Target, a glycolate utilization protein: MITARTAQHVLAVAADRAATVGVPVNIAVLDAGAHLKAFIRMDGAVLGSIDVAMRKARTAVLFETTSEAVWDYCKPGAPAHALELTNGGLAPFAGGIPLKGPNGETLGAVGISGGTVSQDLEIAQAAVEAFDP

Starting antibody Fv, each chain numbered sequentially: VH: EVQLQESGPSLVKPSQTLSLTCSVTGDSIRRDNWSWIRKFPGNKLEYMGYILILGDTLYHPSLKSRISITRDTSKNQYYLQLNSVTTEDTATYYCASNVIGVWGAGTTVTVSS VL: DIVLTQSPATLSVTPGDSVSLSCRASQSVSERLHWYQQKSHESPRLLIKYVSFRMSGIPSRFSGSGSGTDFTLSINSVETEDFGMYFCQQDWSGIPTFGGGTKLEIK

This is the structural model for those sequences.
């Protein structure tokens, strides 16, 4: 189970990387049940990406993979085109990454939104690399 | 770290079935989308298809009638079957992770009499 | 299918030169445009995802830019290890497709 202290550490690393990238973001950490564990909105982050950050993390928890990988189901021509309309709305683009335990189990996820999907991915990857279960 | 390795025959006769195995280490194949890609003589790359997180597949339309991609999550392997091969199927075959972007070393398959 | 057209087909340079490789899509691929490098006798290596996200271990002299249908891979100060083939790839719609490649070779 992700602790509040571990979630705060993930937020701090993400915020530091976002500062280096030069983009203010919303950062969400969800637990294994997809419940919000911790959140920060950096000063200047776009309000519309509050929900997007949480949905990126939720997408990653629910499908036990990166939010971007879910697009391979959703895209035109794919087996479950429009899957993103389910689950109250998914965010099948980069910025959501599972936080994994020692056996590869999904303990939660981080979600980043406020920059380009490339910037969000960079920030999310840095946060995940700091996660030590 | 994730590593992929292709295995299978290097020579297949026309009209037979080409069968290849991809062995994955360092991650579970349940957690990414996994693909087969081939490179023809002349450096043209063709994405053959992939198997998705929940086991569904998507195939190149020109191959759909003769391709099958399957997996065995207990062995952490996934497989390519290509039926009714011709000399035009001579290529280097790669397995690859879609998200991580790691490819196997590739295996060259020649289709000839 | 989405066709990716890469230009030039061959780019001859001296180490130290800075270069740009072009990839044009037949329709918008949003940000789902990726770049691969393939050196002789090696498998392709993913350099850049989502237009501009540089993969771990890829030198900072590689950068990507563009949007919609028009994308560029830039290499600032080419090194001898950079010679080889470069492919763009999209996974926005349908089966993913690759461009025809650009060969980066020593002048």
């Amino acid at each position: 189970m992700i602790t509040a202290r571990t979630a705060q550490h993930v937020l701090a690393v993400a915020a530091d990387r976002a500062a280096t990238v030069g983009v203010p973001v919303n950062i969400a950490v969800l637990d294994a049940g997809a419940h919000l564990k911790a959140f920060i909105r950096m000063d200047g982050a776009v309000l519309g990406s509050i929900d997007v950050a949480m949905r990126k993390a939720r997408t990653a928890v629910l499908f036990e993979t990166t939010s971007e990988a879910v697009w391979d189901y959703c895209k035109p021509g794919a087996p479950a085109h429009a899957l993103e309309l389910t689950n109250g709305g998914l965010a099948p683009f980069a910025g959501g990454i599972p936080l994994k335990g020692p056996n590869g189990e999904t303990l939660g996820a981080v979600g980043i939104s406020g920059g380009t999907v490339s910037q969000d991915l960079e920030i999310a990857q840095a946060a995940v690399e700091a996660f030590d279960p | 770290e994730v590593q992929l390795q292709e295995s299978g025959p290097s020579l297949v006769k026309p009209s037979q079935t080409l069968s290849l195995t991809c062995s994955v280490t360092g991650d579970s194949i349940r957690r990414d989308n996994w693909s087969w890609i081939r490179k023809f003589p002349g450096n043209k790359l063709e994405y053959m298809g992939y198997i998705l997180i929940l086991g569904d597949t998507l195939y190149h339309p020109s191959l759909k009638s003769r391709i099958s991609i399957t997996r065995d999550t207990s062995k952490n392997q996934y497989y390519l079957q290509l039926n009714s091969v011709t000399t035009e199927d001579t290529a280097t075959y790669y397995c690859a992770s879609n998200v991580i972007g790691v490819w196997g070393a590739g295996t060259t398959v020649t289709v000839s009499s | 299918d989405i066709v990716l057209t890469q230009s030039p087909a061959t780019l001859s340079v001296t180490p130290g030169d800075s270069v740009s490789l072009s990839c044009r899509a037949s329709q918008s691929v949003s940000e789902r445009l990726h770049w691969y490098q393939q050196k002789s006798h090696e498998s392709p290596r993913l350099l850049i995802k989502y237009v501009s996200f540089r993969m771990s271990g890829i030198p900072s002299r590689f950068s990507g830019s563009g949007s919609g249908t028009d994308f560029t891979l830039s290499i600032n100060s080419v090194e001898t290890e950079d010679f080889g083939m470069y492919f763009c790839q999209q996974d926005w719609s349908g089966i993913p497709t690759f461009g025809g490649g650009t060969k980066l070779e020593i002048k």

The site centers on the target's stretch from Phe63 to Pro79, where helical Glu68, Trp71, Asp72 and Tyr73 lie between loops. The heavy chain meets Asp72 and Tyr73 and reaches out to Lys100 on a strand. The light chain meets Glu68, Trp71 and a helix bearing Val117, Ser118 and Leu121. Every structure and binding verdict here comes from computation, with nothing measured. Each trial is compared with the parent sequence, the best design so far.

## Trial 1

Heavy R31Y with heavy L58G: good idea or bad idea? Neither, really; predicted binding holds steady, and the parent stays.

In CDR-H1, Tyr31 gives up arginine's hydrogen bond to target Gly104, but escapes the like charge of target Lys100 and rests against Glu64. These effects may cancel. In CDR-H2, Leu58 only grazes the target, so glycine has little to lose.

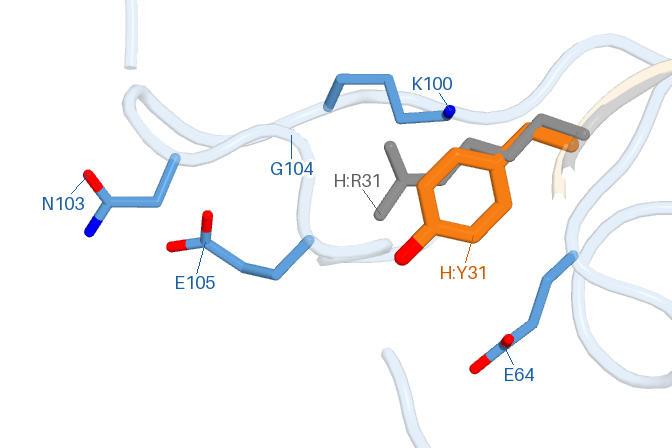
Heavy R31Y near target Glu64, Lys100 and Gly104, with the old side chain gray, the new one orange and target residues blue. Throughout, dashed lines are the polar contacts of just the one model drawn; the text goes by what most predictions agree on, which may be fewer bonds.

## Trial 2

How would you classify heavy L54W, L58I and V99F with light Y50R? Strongly affinity-reducing in the prediction, so all are dropped.

Heavy Trp54 trades leucine's backbone hydrogen bond and packing with target Tyr73 for contact with Phe63, Ala80 and Leu83. Heavy Ile58 reaches target Ala78 and Pro79, while heavy Phe99 keeps valine's partners. In CDR-L2, Arg50 forms a salt bridge with target Glu68 but loses tyrosine's contact with Leu121. Disturbed packing may be the cost, though no single mutation can be blamed.

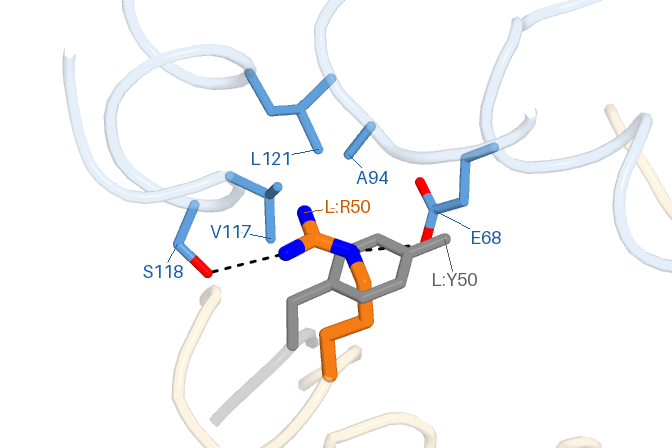
Light Y50R among target Glu68, Ala94, Ser118 and Leu121.

## Trial 3

What does light S52A do to the strength of the complex? It is predicted to strengthen it, and this becomes the parent sequence.

This CDR-L2 serine donates or accepts a hydrogen bond at target Ser118, which alanine merely brushes. Light Lys49 and Tyr50 also lose polar links to target Glu68. The contacts do not explain the gain, but the hydroxyl appears dispensable.

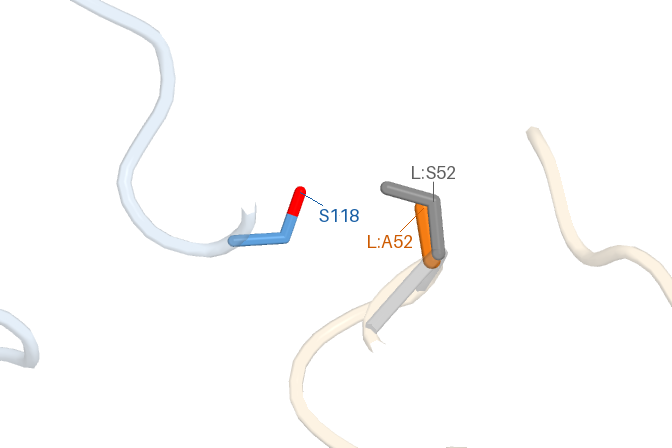
Light S52A beside target Ser118.

## Trial 4

Are heavy R30T and light R32N a gain, a loss or a wash? A predicted gain, and both carry forward.

Heavy position 30 has no stable contact either way. In CDR-L1, Arg32 lies against target Trp71 and bonds to the Glu68 backbone, whereas Asn32 hardly reaches Trp71. Meanwhile heavy Ile53 and Asp56 engage target Tyr73. Removing long, charged side chains may let the loops settle better, though the credit is shared.

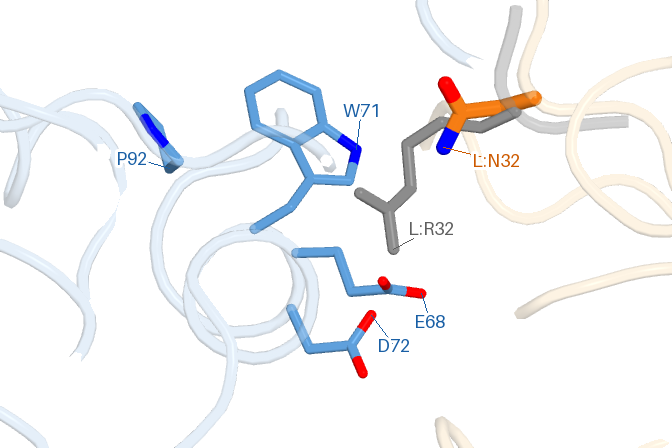
Light R32N near target Glu68, Trp71 and Asp72.

## Trial 5

Is it a good idea to combine light E31P, N32L, D91E and P96K? A bad idea, as modelled; binding drops, and the parent stays.

Light Pro31 and Leu32 turn glancing contacts into packing on target Val117 and Trp71. In CDR-L3, Glu91 remains near the like charge of target Asp72, while Lys96 gains a salt bridge to it. Yet light Trp92 loses its backbone bond to target Trp71, so the additions may come at the expense of loop geometry.

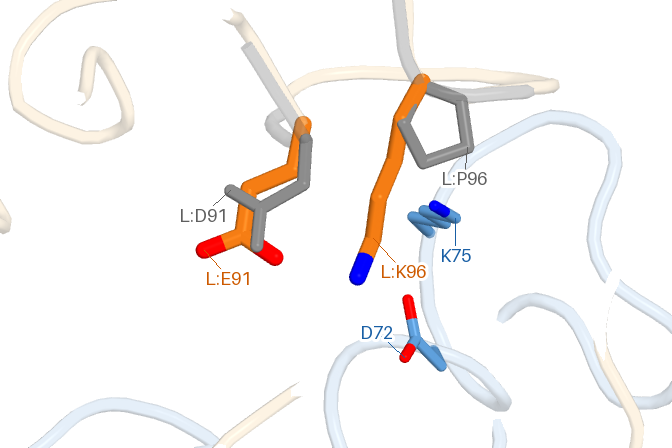
Light D91E and P96K near target Asp72 and Lys75.

## Trial 6

Where would you place heavy N33Y with heavy V99Y: enhancing, reducing or neutral? Sharply reducing for computed affinity, so neither is kept.

Heavy Asn33 hydrogen-bonds to target Asp72 and the Ala69 backbone; tyrosine only leans on them. In CDR-H3, Val99 fits against target Thr66, Glu68 and Ala69, but Tyr99 retains just Thr66. Large rings probably crowd this helix face.

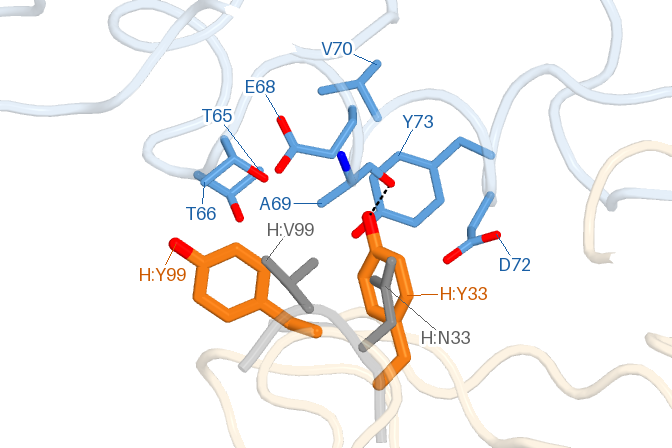
Heavy N33Y and V99Y facing target Thr66, Glu68, Ala69 and Asp72.

## Trial 7

What do light D91S and W92Y do to the complex? Nothing notable to its predicted strength, and the parent stands.

Light Ser91 removes a negative charge near target Asp72, and light Tyr92 packs on target Trp71 as tryptophan does. Both positions keep their backbone bonds to Trp71, which may matter more than the exact side chains.

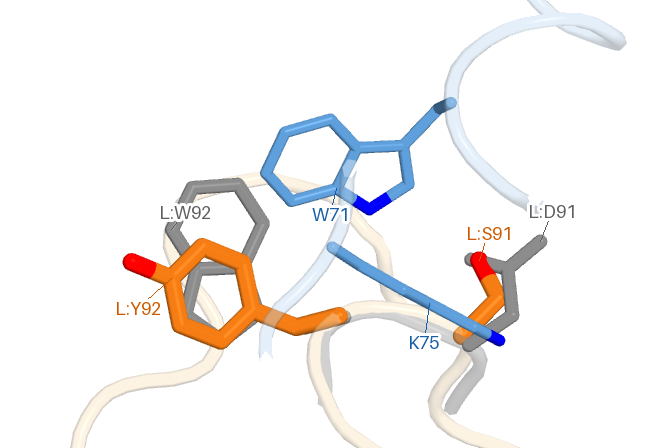
Light D91S and W92Y beside target Trp71 and Lys75.

## Trial 8

Heavy L52E with light G94L: gain, loss or wash? A computed loss, so both are set aside.

Heavy Leu52 nestles among target Asp72, Tyr73 and Pro79. Glutamate keeps only Tyr73 and brings an acid to an already acidic spot. Light Leu94 touches target Gly77 and Ala78 but forfeits glycine's backbone bonds to Lys75 and Pro76. Either change could be responsible.

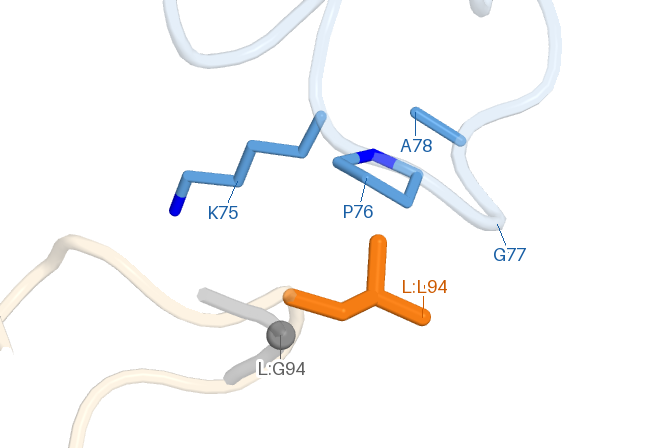
Light G94L along the target's Lys75 to Ala78 loop.

## Trial 9

Would light E31I with light W92F be a good idea? Not by the prediction; binding falls, and the parent remains.

Light Ile31 packs on target Val117, which glutamate only skims. Light Phe92 still lies against target Trp71 but lacks the backbone bond. As in trial 5, a nonpolar residue at 31 accompanies that loss, so the two effects cannot be separated.

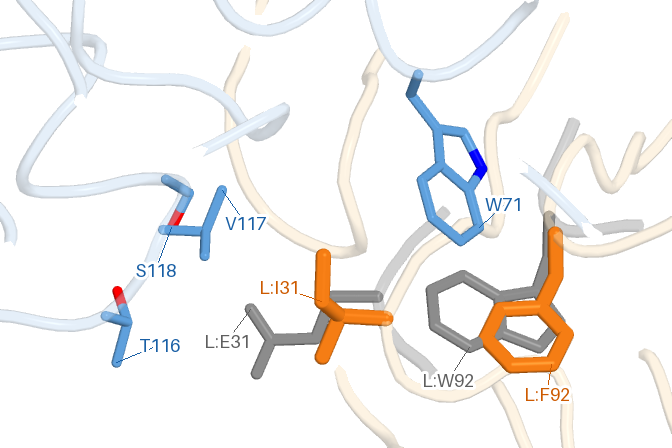
Light E31I and W92F near target Val117 and Trp71.

## Trial 10

How would you class heavy L58Y? Neutral for predicted affinity, and it is not retained.

Where leucine makes only faint contact, tyrosine covers target Gly77, Ala78 and Pro79 and bonds to the Gly77 backbone. Heavy Tyr50, however, loses its bond to target Lys75. Together with trial 1, this suggests heavy position 58 is tolerant.

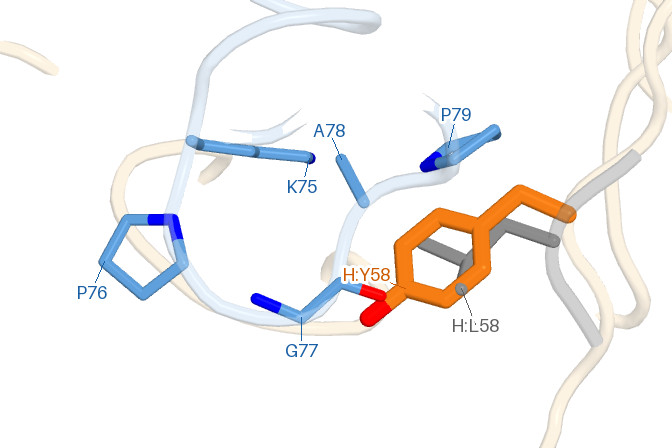
Heavy L58Y over the target's Lys75 to Pro79 loop.

## Trial 11

What does light S93G do to the modelled complex? Nothing much to its strength, so the parent stays.

Light Ser93 just brushes target Lys75 and Pro76, and glycine brushes Lys75 alone. Heavy-chain bonds around target Asp72 reshuffle, but the serine side chain seems to contribute little.

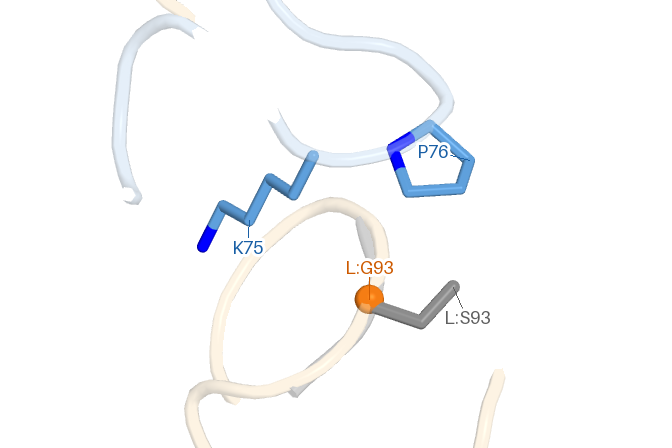
Light S93G near target Lys75 and Pro76.

## Trial 12

Do heavy R31P and Y50F add up to a gain, a loss or a wash? A predicted wash, and neither carries forward.

Heavy Pro31 keeps the backbone bond to target Thr65, shedding both the Gly104 bond and the like charge near Lys100. Heavy Phe50 loses tyrosine's bonds to target Asp72 and Lys75 but still packs on Asp72. The ring appears more useful than its hydroxyl.

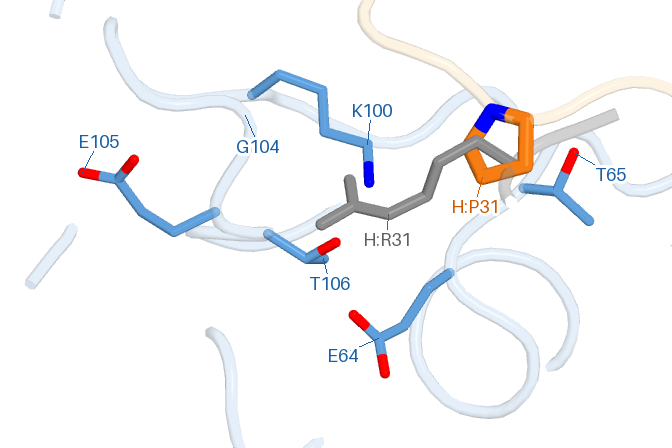
Heavy R31P near target Thr65, Lys100 and Gly104.

## Trial 13

Heavy T57F: good idea or bad? Neither; expected binding is about the same, and the parent stands.

Threonine and phenylalanine alike scarcely reach target Pro79 from this CDR-H2 position, so the ring presumably finds nothing to grip.

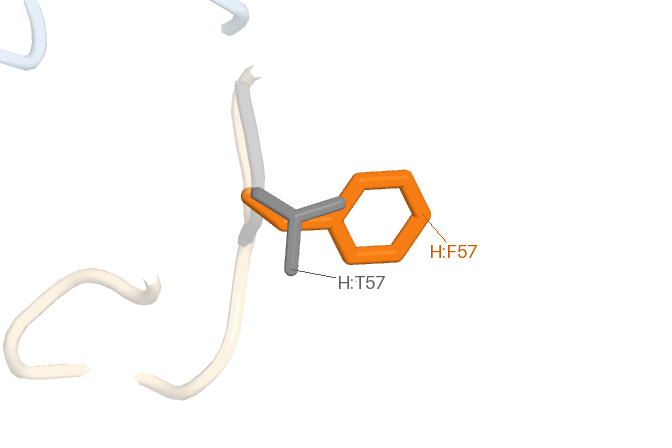
Heavy T57F, with no target residue close enough to draw.

## Trial 14

Is light A52V enhancing, reducing or neutral? It reduces predicted affinity and is discarded.

Valine, like alanine, only grazes target Ser118. Nearby, light Phe53 gains contact with target Gln125 while light Lys49 loses Leu121, hinting that branching nudges the loop. Alanine, smaller than either serine or valine, seems to fit best.

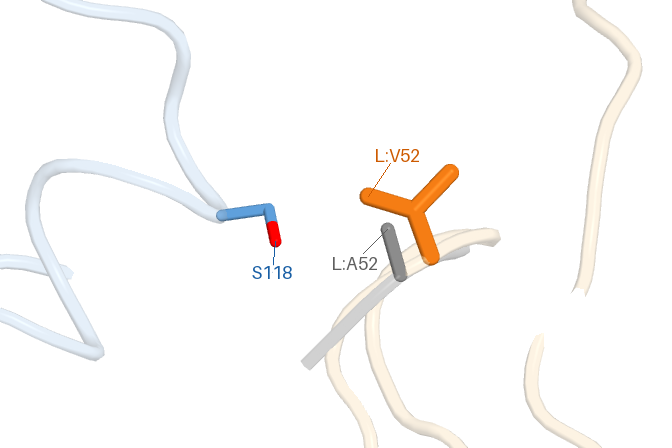
Light A52V beside target Ser118.

## Trial 15

What does heavy W34Y with light S30E, S93A and P96A do to the complex? It strengthens it in the prediction, and all are kept.

Heavy 34 and light 30 make no stable target contact before or after. Light Ala93 skims target Lys75 and Pro76 as serine does, and light Ala96 gives up proline's faint touch on Lys75. Heavy Tyr50 even loses hydrogen bonds. The contacts leave the gain unexplained; a change in loop support is one possibility.

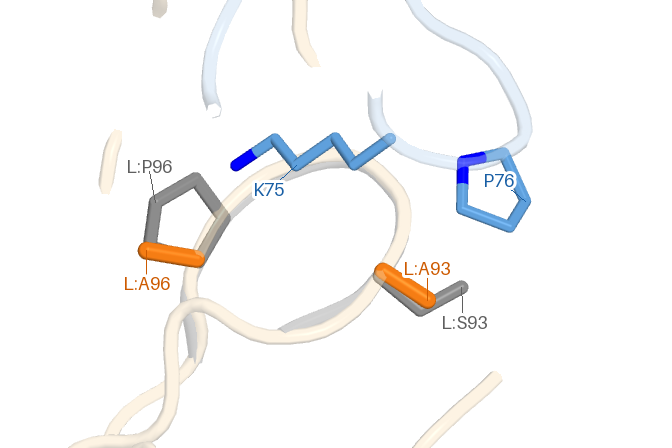
Light S93A and P96A near target Lys75 and Pro76.

## The final design

The best design, predicted to bind far better than the start, carries heavy R30T and W34Y with light S30E, R32N, S52A, S93A and P96A: VH: EVQLQESGPSLVKPSQTLSLTCSVTGDSITRDNYSWIRKFPGNKLEYMGYILILGDTLYHPSLKSRISITRDTSKNQYYLQLNSVTTEDTATYYCASNVIGVWGAGTTVTVSS VL: DIVLTQSPATLSVTPGDSVSLSCRASQSVEENLHWYQQKSHESPRLLIKYVAFRMSGIPSRFSGSGSGTDFTLSINSVETEDFGMYFCQQDWAGIATFGGGTKLEIK

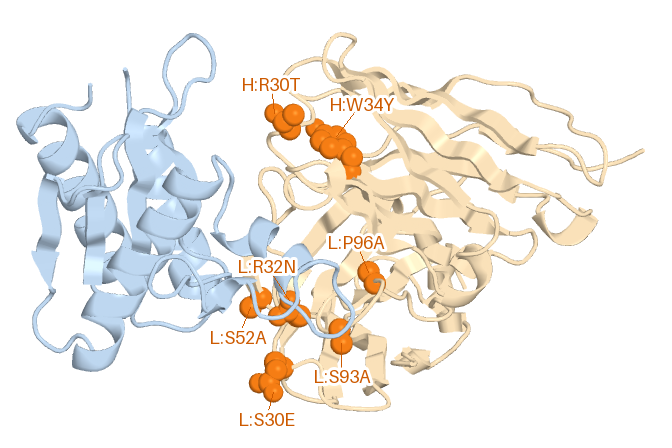
The final complex, with the target pale blue, the binder pale orange and side chains that differ from the start as orange spheres.

So what does this target want? On the heavy chain, the predictions favor a small polar Asn33 bonding to target Ala69 and Asp72, a compact Val99 against the same helix, and a ring at 50. Aliphatic Leu52, Ile53 and Leu54 join Asp56 around target Tyr73, while heavy Asp27 pairs with target Lys100.

On the light chain, they favor Lys49 and Tyr50 at target Glu68, Phe53 on Leu121, and alanine at 52. Tryptophan or tyrosine at light 92 suits target Trp71, and light Gly94 preserves backbone bonds to the Lys75–Pro76 loop.

The predictions argue against bulky rings at heavy 33 and 99, an acid at heavy 52, and added contacts that cost backbone bonds, though these lessons come from combined mutations. The modelled gains come mostly with smaller side chains at the margins, leaving the central contacts in place.